Reading a nanobody interface on a mycobacterial cupin

The surface this nanobody covers is a patch of strands and loops, with several acidic side chains around an exposed leucine and some basic residues nearby. It belongs to a Cupin 2 conserved barrel domain-containing protein from Mycobacterium.

Target sequence: MHFQPDDIPSLTPDHGSGGMRSIRAGATNMEIGYSWCRTPVDTGPFYKGLPDDTCPCDHYGYVKSGSFRVIYTDGSQELIEDGSVYFIPKGHHFIYDEACELIEFNPHDQLQQLMQHFNVELAKVAEEGDVDSYKPKR

Starting nanobody (VHH, 117 residues): QVQLQESGGGLVQPGGSLRLSCAASGFTFTIRSERWYRQAPGEEREFVAFIKIRSGRTNYADSVKGRFTISRDNGKNTLYLQMNSLKPEDTAVYFCVAVLNNSTISWGQGTQVTVSS

Predicted structure:
């Protein structure tokens, strides 16, 4: 099986900042995803209420274009640039300082946990109009 | 460990030019790529340009393409940003960034560029 990005189901409403598309790879515990970010975003606020206020999903991926920063629970950082393959264990958040496109492979059960929470937080941002609280402050 | 030191910022008129420099020291053989970012007061940090050390491949933000040129003197371990046709919108603190072969990053302290009549 194979997918073009536009044929993968969307997981998130398009609010201009970015989006996530993902599809379960058959009956496996893996999802095949495409994510993009158009404007600068700090994802940290979206994780409030999850364990340690961080992402509960492991990410395996490839940066198709751009870059992003990973902030770990100990405050350490990585910058993962285009052409990189990566593994990011749970317990993190992302900062997008530039437009970015990712191909990600995520555990299905962990991604479902994340998306249930994340969609609640995105709905709050859309209802309240407080997009600026998620812009990078550095 | 890698340390970065920017220089070359200052005040310039619209339409003018500046050249920023970023000298790298320490374990410079670990640098995989270098980047320029900028941040205006009260605004988000913005990607400007990058260069990959090994291939020399470059990329630019759309807002600066055709006006700015990133380059590097590998012998001096010095990154440059030639900024031409400067606009008031280019006013910001400019940061150089080194991405190391273990994916960690080093930030410079920043240099102020002000484009004003």
């Amino acid at each position: 099986m194979h997918f073009q990005p536009d044929d993968i189901p969307s997981l998130t409403p398009d609010h201009g900042s970015g989006g996530m598309r993902s599809i379960r790879a058959g009956a496996t515990n893996m999802e095949i995803g495409y994510s993009w970010c158009r404007t600068p975003v700090d994802t940290g606020p979206f994780y409030k209420g999850l364990p340690d206020d961080t992402c509960p999903c492991d990410h395996y991926g490839y940066v198709k274009s751009g870059s992003f920063r990973v902030i770990y629970t100990d405050g350490s950082q990585e910058l993962i640039e285009d052409g990189s393959v990566y593994f990011i264990p749970k317990g993190h958040h992302f900062i997008y300082d530039e437009a970015c496109e990712l191909i990600e492979f995520n555990p299905h059960d962990q991604l479902q946990q994340l998306m249930q929470h994340f969609n609640v937080e995105l709905a709050k941002v859309a209802e309240e109009g407080d997009v600026d609280s998620y812009k990078p402050k550095r | 460990q890698v340390q970065l030191q920017e220089s070359g910022g200052g005040l310039v008129q619209p339409g003018g030019s500046l050249r920023l420099s970023c000298a790298a020291s320490g374990f410079t053989f670990t640098i995989r790529s270098e980047r320029w970012y900028r941040q205006a007061p009260g605004e988000e940090r913005e990607f400007v340009a990058f260069i990959k050390i090994r291939s020399g491949r470059t990329n630019y933000a759309d807002s600066v393409k055709g006006r700015f040129t990133i380059s590097r003197d590998n012998g001096k371990n010095t990154l440059y940003l030639q900024m031409n046709s400067l606009k008031p919108e280019d006013t910001a603190v400019y940061f150089c960034v080194a991405v190391l072969n273990n994916s960690t990053i080093s930030w410079g302290q920043g240099t102020q560029v002000t484009v004003s009549s």

All structures and binding effects here are computed, and none has been measured in a lab. Numbering runs sequentially along each chain and follows no antibody scheme. Mutations are always in the binder.

In the starting model, binder Arg32, Ser33 and Arg35 in CDR1 converge on target Glu81, and Arg35 also reaches target Glu98. Lys52 and Arg57 in CDR2 form salt bridges with target Asp82, while Val99, Ser103 and Ile105 in CDR3 gather at target Leu79. This design is the first running best, and each variant is built on whichever design holds that place.

1. S33D+S103L probably impairs binding, according to the prediction. Binder Ser33 hydrogen-bonds to target Glu81, and Ser103 lies against target Glu78 while pairing backbone to backbone with Leu79. The variant has no reliable pose, so its new contacts are unknown. An aspartate facing Glu81 could be repelled, though the larger leucine may contribute too.

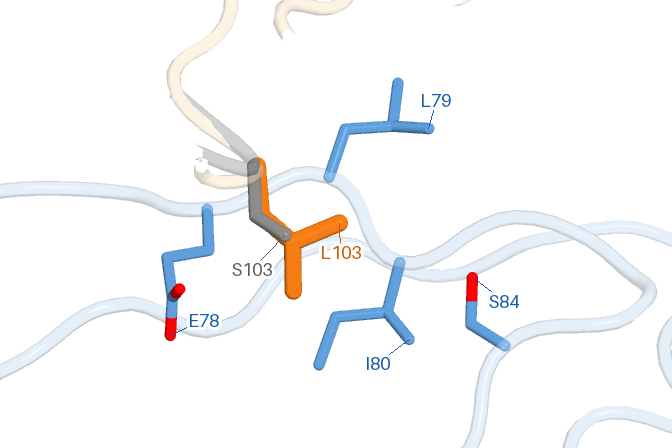
S103L is overlaid near target Glu78 and Leu79, with the old side chain gray, the new one orange and target residues blue. Throughout, dashed lines are the polar contacts of just the one model drawn; some don't hold up in repeat predictions, and the text doesn't count them.

2. Were the binder to take on V99K+S103W, the predicted result would be a loss of binding. Binder Val99 makes a nonpolar contact with target Leu79, next to where Ser103 sits. The model cannot place this variant with confidence. A charge against a leucine and a bulky ring in place of a serine are both plausible liabilities.

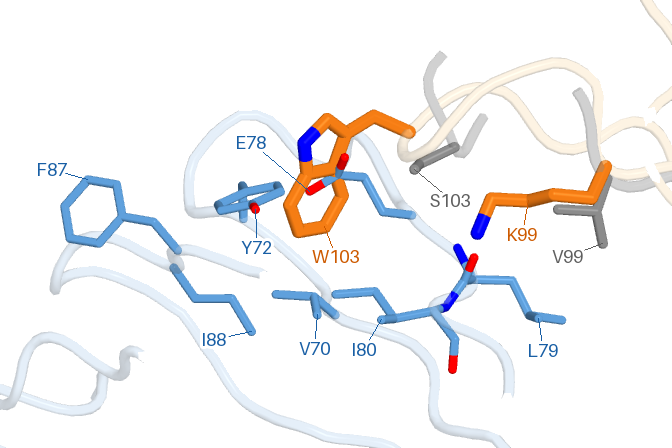
V99K and S103W are overlaid near target Glu78, Leu79 and Ile80.

3. The computed affinity of R57P+S103N comes out behind that of the running best. Proline cannot keep the salt bridge from binder Arg57 to target Asp82, and it restricts the CDR2 backbone. Asparagine changes the side chain lying against target Glu78. No dependable complex emerges, and either mutation could be responsible.

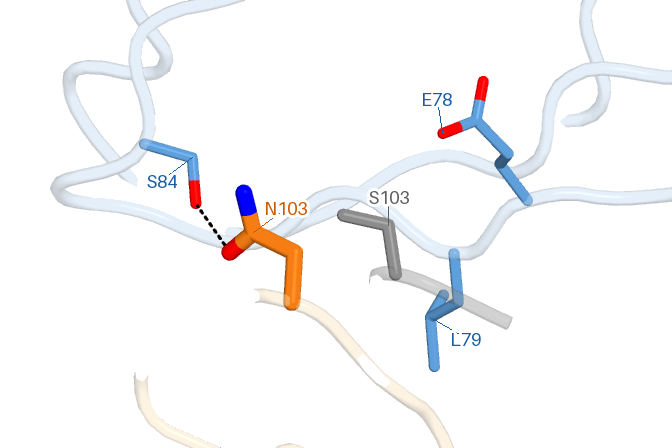
S103N is shown with target Glu78, Leu79 and Ser84.

4. With F50Y+T104V, the model suggests the binder may well hold the target less tightly. Binder Phe50 in CDR2 only grazes target Asp82, as Thr104 in CDR3 does Gln77. One position gains a hydroxyl and the other loses one. Such marginal contacts do not explain why the pose becomes uncertain.

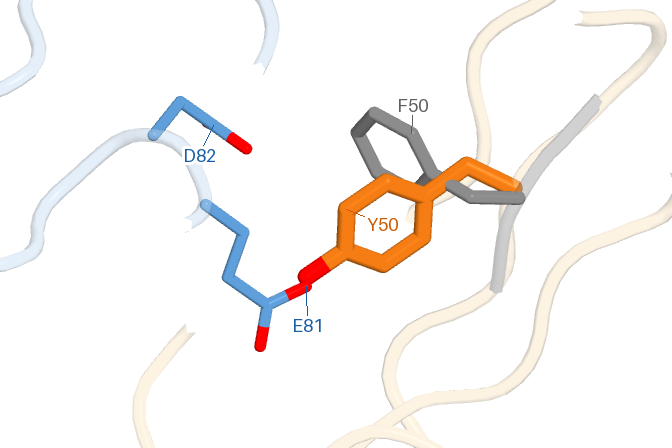
F50Y is overlaid beside target Glu81 and Asp82.

5. The prediction classes R32D+S33D+K52R as affinity-reducing. Binder Arg32 and Ser33, both partners of target Glu81, become carboxylates, so repulsion is a likely reason that no convincing pose is found. Arginine keeps the charge of binder Lys52, but may not reproduce its hold on both the side chain and backbone of target Asp82.

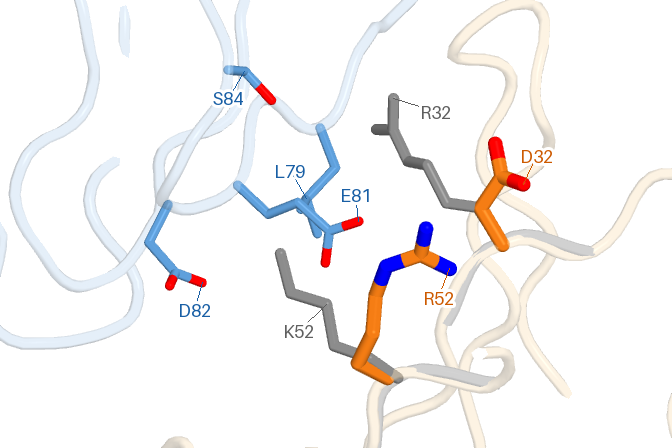
R32D and K52R are overlaid near target Leu79, Glu81 and Asp82.

6. T28I+K52Y+S103G is predicted to impair binding. Binder Thr28 in CDR1 has no lasting target contact. Tyrosine removes the charge that Lys52 offers target Asp82, and glycine removes the side chain beside target Glu78. The lost salt bridge is a reasonable suspect, but there is no trustworthy pose to check.

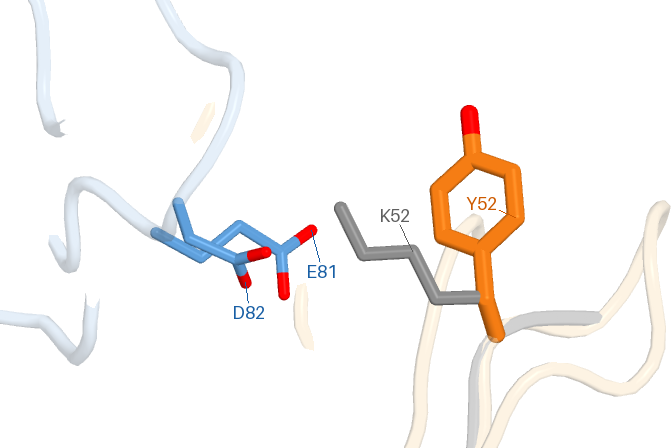
K52Y is overlaid beside target Glu81 and Asp82.

7. Giving the binder R32D+R35K would bring a loss of binding, the model indicates. Binder Arg32 pairs with target Glu81, while Arg35 bridges Glu81 and Glu98 and leans on Leu79. The variant's placement is unresolved. Aspartate reverses one charge, and lysine may be unable to span two carboxylates as the broad guanidinium group does.

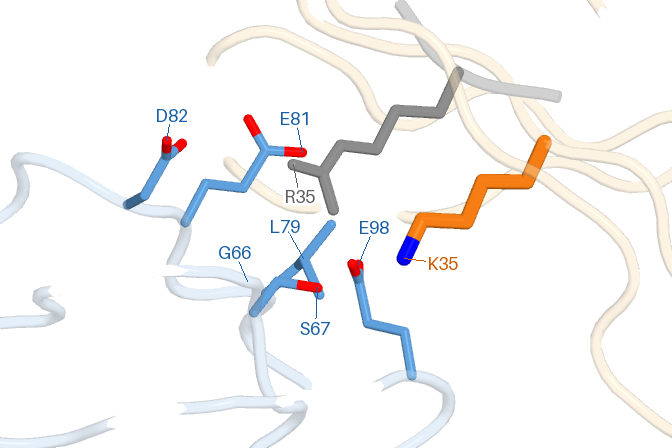
R35K is shown among target Leu79, Glu81 and Glu98.

8. With F29G+K52R, the binder is expected to bind less avidly. Binder Phe29 has no persistent target contact, whereas Lys52 engages target Asp82. Glycine might loosen CDR1, or arginine might fit the lysine's site poorly, and the model offers no firm pose to decide between them. The starting design remains the running best.

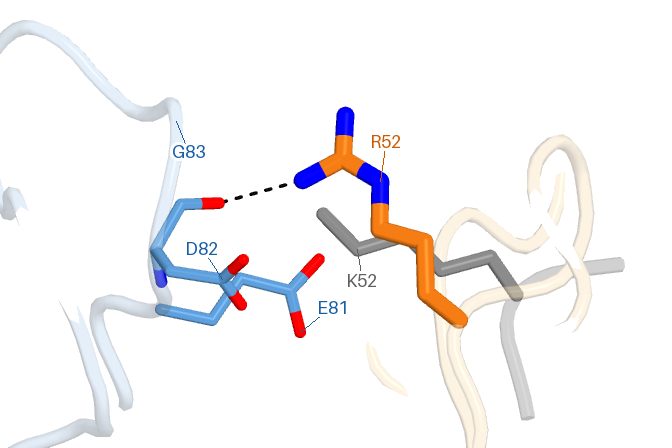
K52R is shown with target Glu81, Asp82 and Gly83.

9. F50A+N101R is classed as affinity-enhancing in the prediction. Binder Ala50 gives up the phenylalanine's faint contact with target Asp82, and position 101 in CDR3 has no stable contact before or after, so the contacts do not explain the gain. Extra room near CDR2 or added positive charge near an acidic surface might help. Both mutations are carried forward.

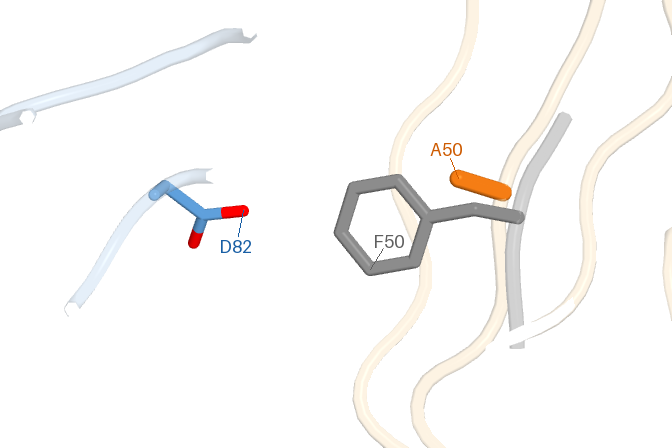
F50A is shown with target Asp82.

10. S33R+N102D+S103G probably improves binding, going by the model. Binder Ser33 offers a hydrogen bond to target Glu81, whereas Arg33 forms salt bridges with Glu81, Asp82 and Glu98, rests on Ser67 and hydrogen-bonds to the Gly66 backbone. In CDR3, position 102 loses its slight contact with target Glu78, and Gly103 leaves Glu78 and Leu79 to brush Gln77. The pose shifts as well. Binder Arg35 leaves target Leu79 and Glu81 and settles against Glu98, binder Arg32 picks up Leu79, and framework Tyr37 moves its hydrogen bond from target Glu98 to the Asp97 backbone. A long cation amid the acids is the likeliest source of the gain, although it is not tested alone. This variant becomes the running best.

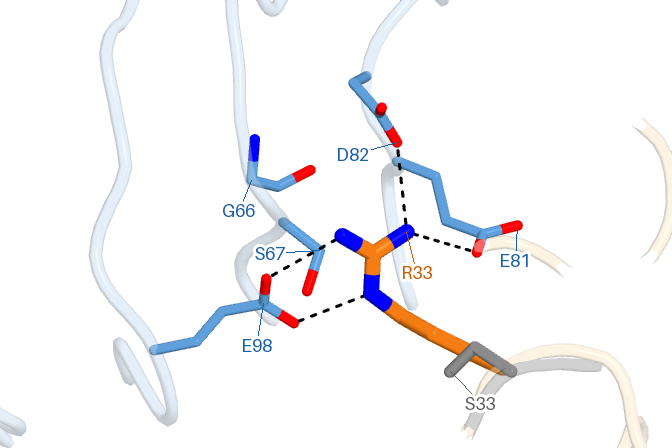
S33R is shown among target Gly66, Ser67, Glu81, Asp82 and Glu98, with the old binder laid onto the new pose.

11. Were the binder to take on T30S+R33S+A50F, the result would be a large predicted loss of binding. Position 30 in CDR1 makes no regular contact either way. Binder Ser33 keeps only a hydrogen bond to target Glu81, and Phe50 skims Asp82 and Glu98. The pose shifts, restoring salt bridges from binder Arg35 to target Glu81 and from binder Lys52 to target Asp82, apparently without compensating. This supports the value of Arg33, Ala50 or both.

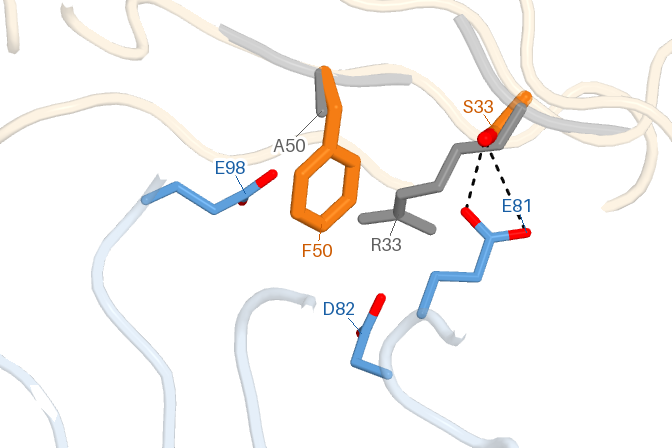
R33S and A50F are shown near target Glu81, Asp82 and Glu98, with the old binder laid onto the new pose.

12. Set against the running best, the modelled affinity of R33E+R35S falls far behind. Both binder arginines pair with target Glu98, and Arg35 also hydrogen-bonds to target Ser67. No credible pose survives, presumably because glutamate brings negative charge into the acidic cluster while serine is too short and neutral to replace arginine.

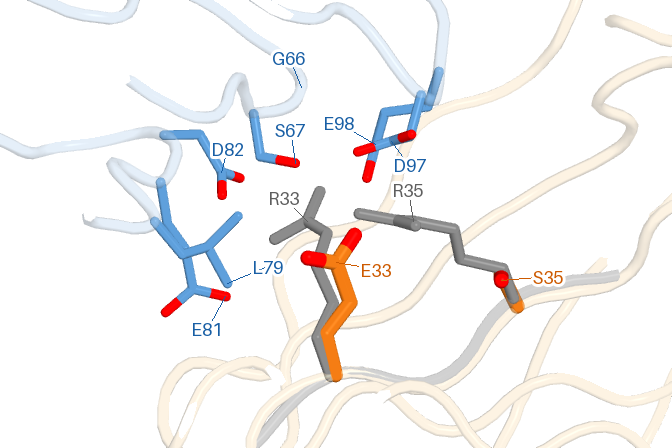
R33E and R35S are overlaid near target Ser67, Glu81, Asp82 and Glu98.

13. With R32F+K52Y+V99A, predicted binding is much weaker. Binder Arg32 forms a salt bridge with target Glu81, and Lys52 lies against that glutamate while hydrogen-bonding to the Asp82 backbone. Binder Val99 now scarcely reaches target Leu79. The variant cannot be placed reliably, but aromatic rings seem poor substitutes for cations here.

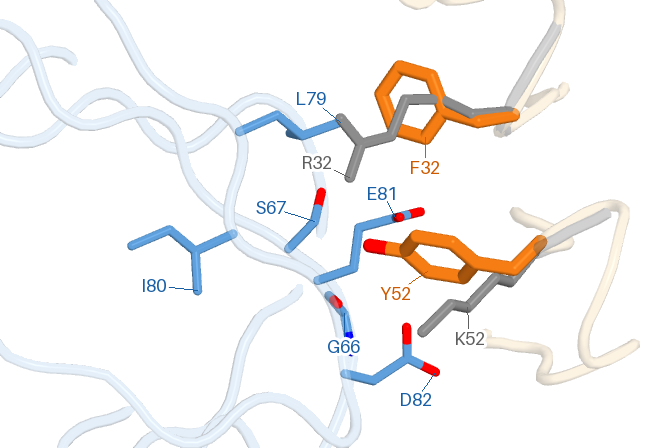
R32F and K52Y are overlaid near target Leu79, Glu81 and Asp82.

14. The model classes R33I+R57K as strongly affinity-reducing. Branched, nonpolar isoleucine can make none of the salt bridges of binder Arg33. Lysine keeps the charge of Arg57, which rests against target Asp82. That makes R33I the likelier cause, although the mutations are not separated and the new pose is uncertain.

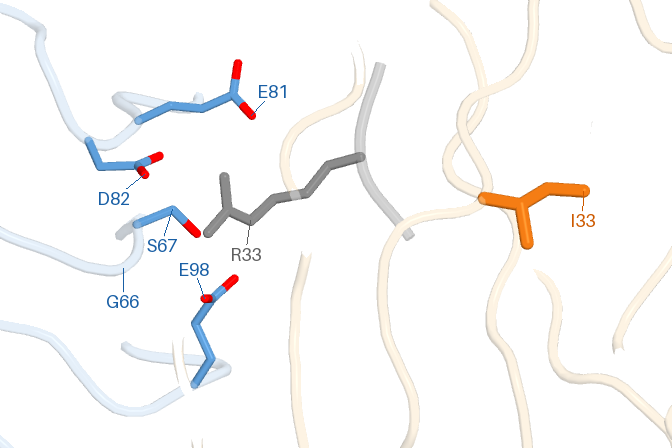
R33I is overlaid among target Glu81, Asp82 and Glu98.

15. R33N+A50T is predicted to impair binding severely. Asparagine can form hydrogen bonds but lacks the reach and charge of binder Arg33, and threonine adds bulk where Ala50 just meets target Glu98. With no settled pose to inspect, a tentative reading is that polarity alone is insufficient at position 33.

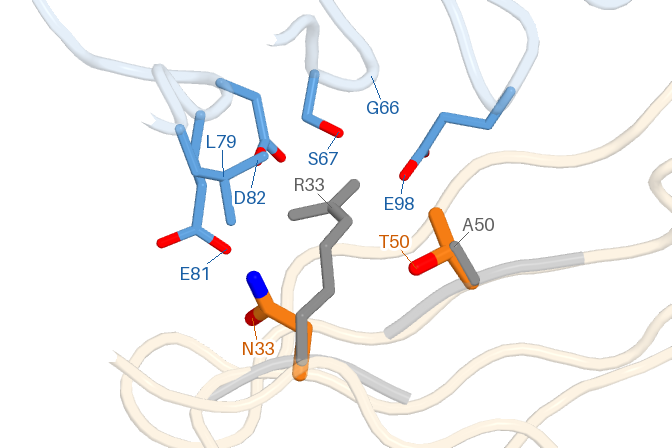
R33N and A50T are overlaid near target Glu81, Asp82 and Glu98.

16. Taking on K52Y+R57W would cost the binder a great deal of predicted affinity. Binder Lys52 and Arg57 both contact target Asp82, and the mutations exchange these flexible cations for large neutral rings. The model finds no secure placement. Lost charge and crowding are both possible causes, in line with the other variants containing K52Y.

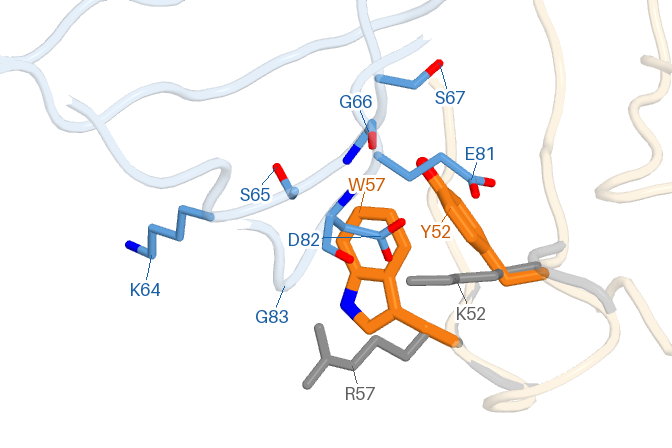
K52Y and R57W are overlaid near target Lys64, Glu81 and Asp82.

17. The computed affinity of F29S+I105M comes out far ahead of the running best. Binder Ile105 has by now no consistent target contact, whereas Met105 lies against target Asp97. Binder Val99 regains target Leu79 and binder Asp102 makes a backbone hydrogen bond to target Gln77, while Arg32 comes off Leu79. The longer, flexible methionine may help seat CDR3. Position 29 stays out of the interface, but an indirect effect on CDR1 cannot be excluded. Both mutations are kept.

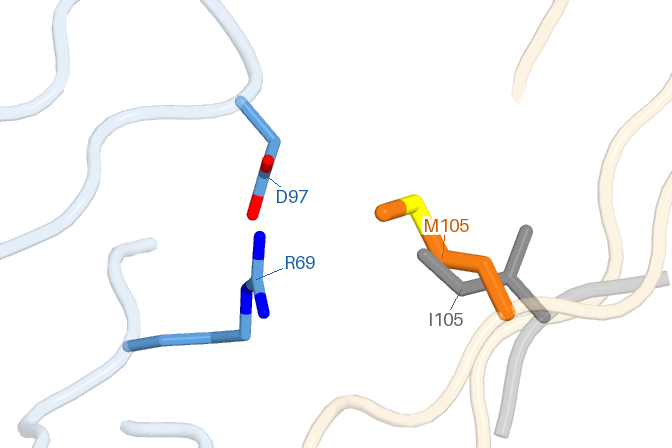
I105M is shown with target Arg69 and Asp97.

The best design overall is variant 17, which carries F29S+S33R+F50A+N101R+N102D+S103G+I105M and is predicted to bind far better than the start.

Final sequence: QVQLQESGGGLVQPGGSLRLSCAASGFTSTIRRERWYRQAPGEEREFVAAIKIRSGRTNYADSVKGRFTISRDNGKNTLYLQMNSLKPEDTAVYFCVAVLRDGTMSWGQGTQVTVSS

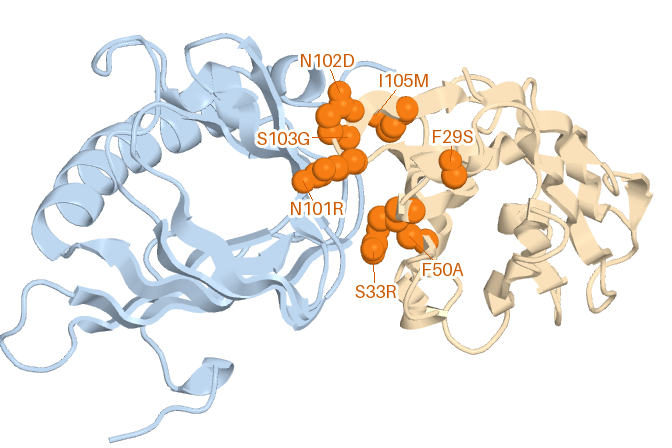
The whole final complex is shown with the target pale blue, the binder pale orange and side chains that differ from the start as orange spheres.

The predictions chiefly favor long, positively charged side chains facing target Glu81, Asp82 and Glu98. Binder Arg33 reaches across this cluster, Arg35 engages Glu98 and Ser67, and Lys52 and Arg57 hold Asp82. Around them, binder Phe47 provides an aromatic surface for target Pro40, Glu98 and Ala99, binder Tyr37 and Asn59 add hydrogen bonds, and binder Asp62 pairs with target Arg38, though no variant tests these supporting positions.

The favored design also has a small residue at binder position 50, a nonpolar Val99 against target Leu79 and a flexible Met105 against target Asp97. The predictions argue against acids at binder positions 32 and 33, against neutral replacements for Arg33, and against aromatic rings at 32, 52 or 57. Even charge-preserving swaps at 35, 52 and 57 appear only in variants predicted to bind worse. Since every variant combines mutations, the evidence is stronger for this overall pattern than for any single substitution.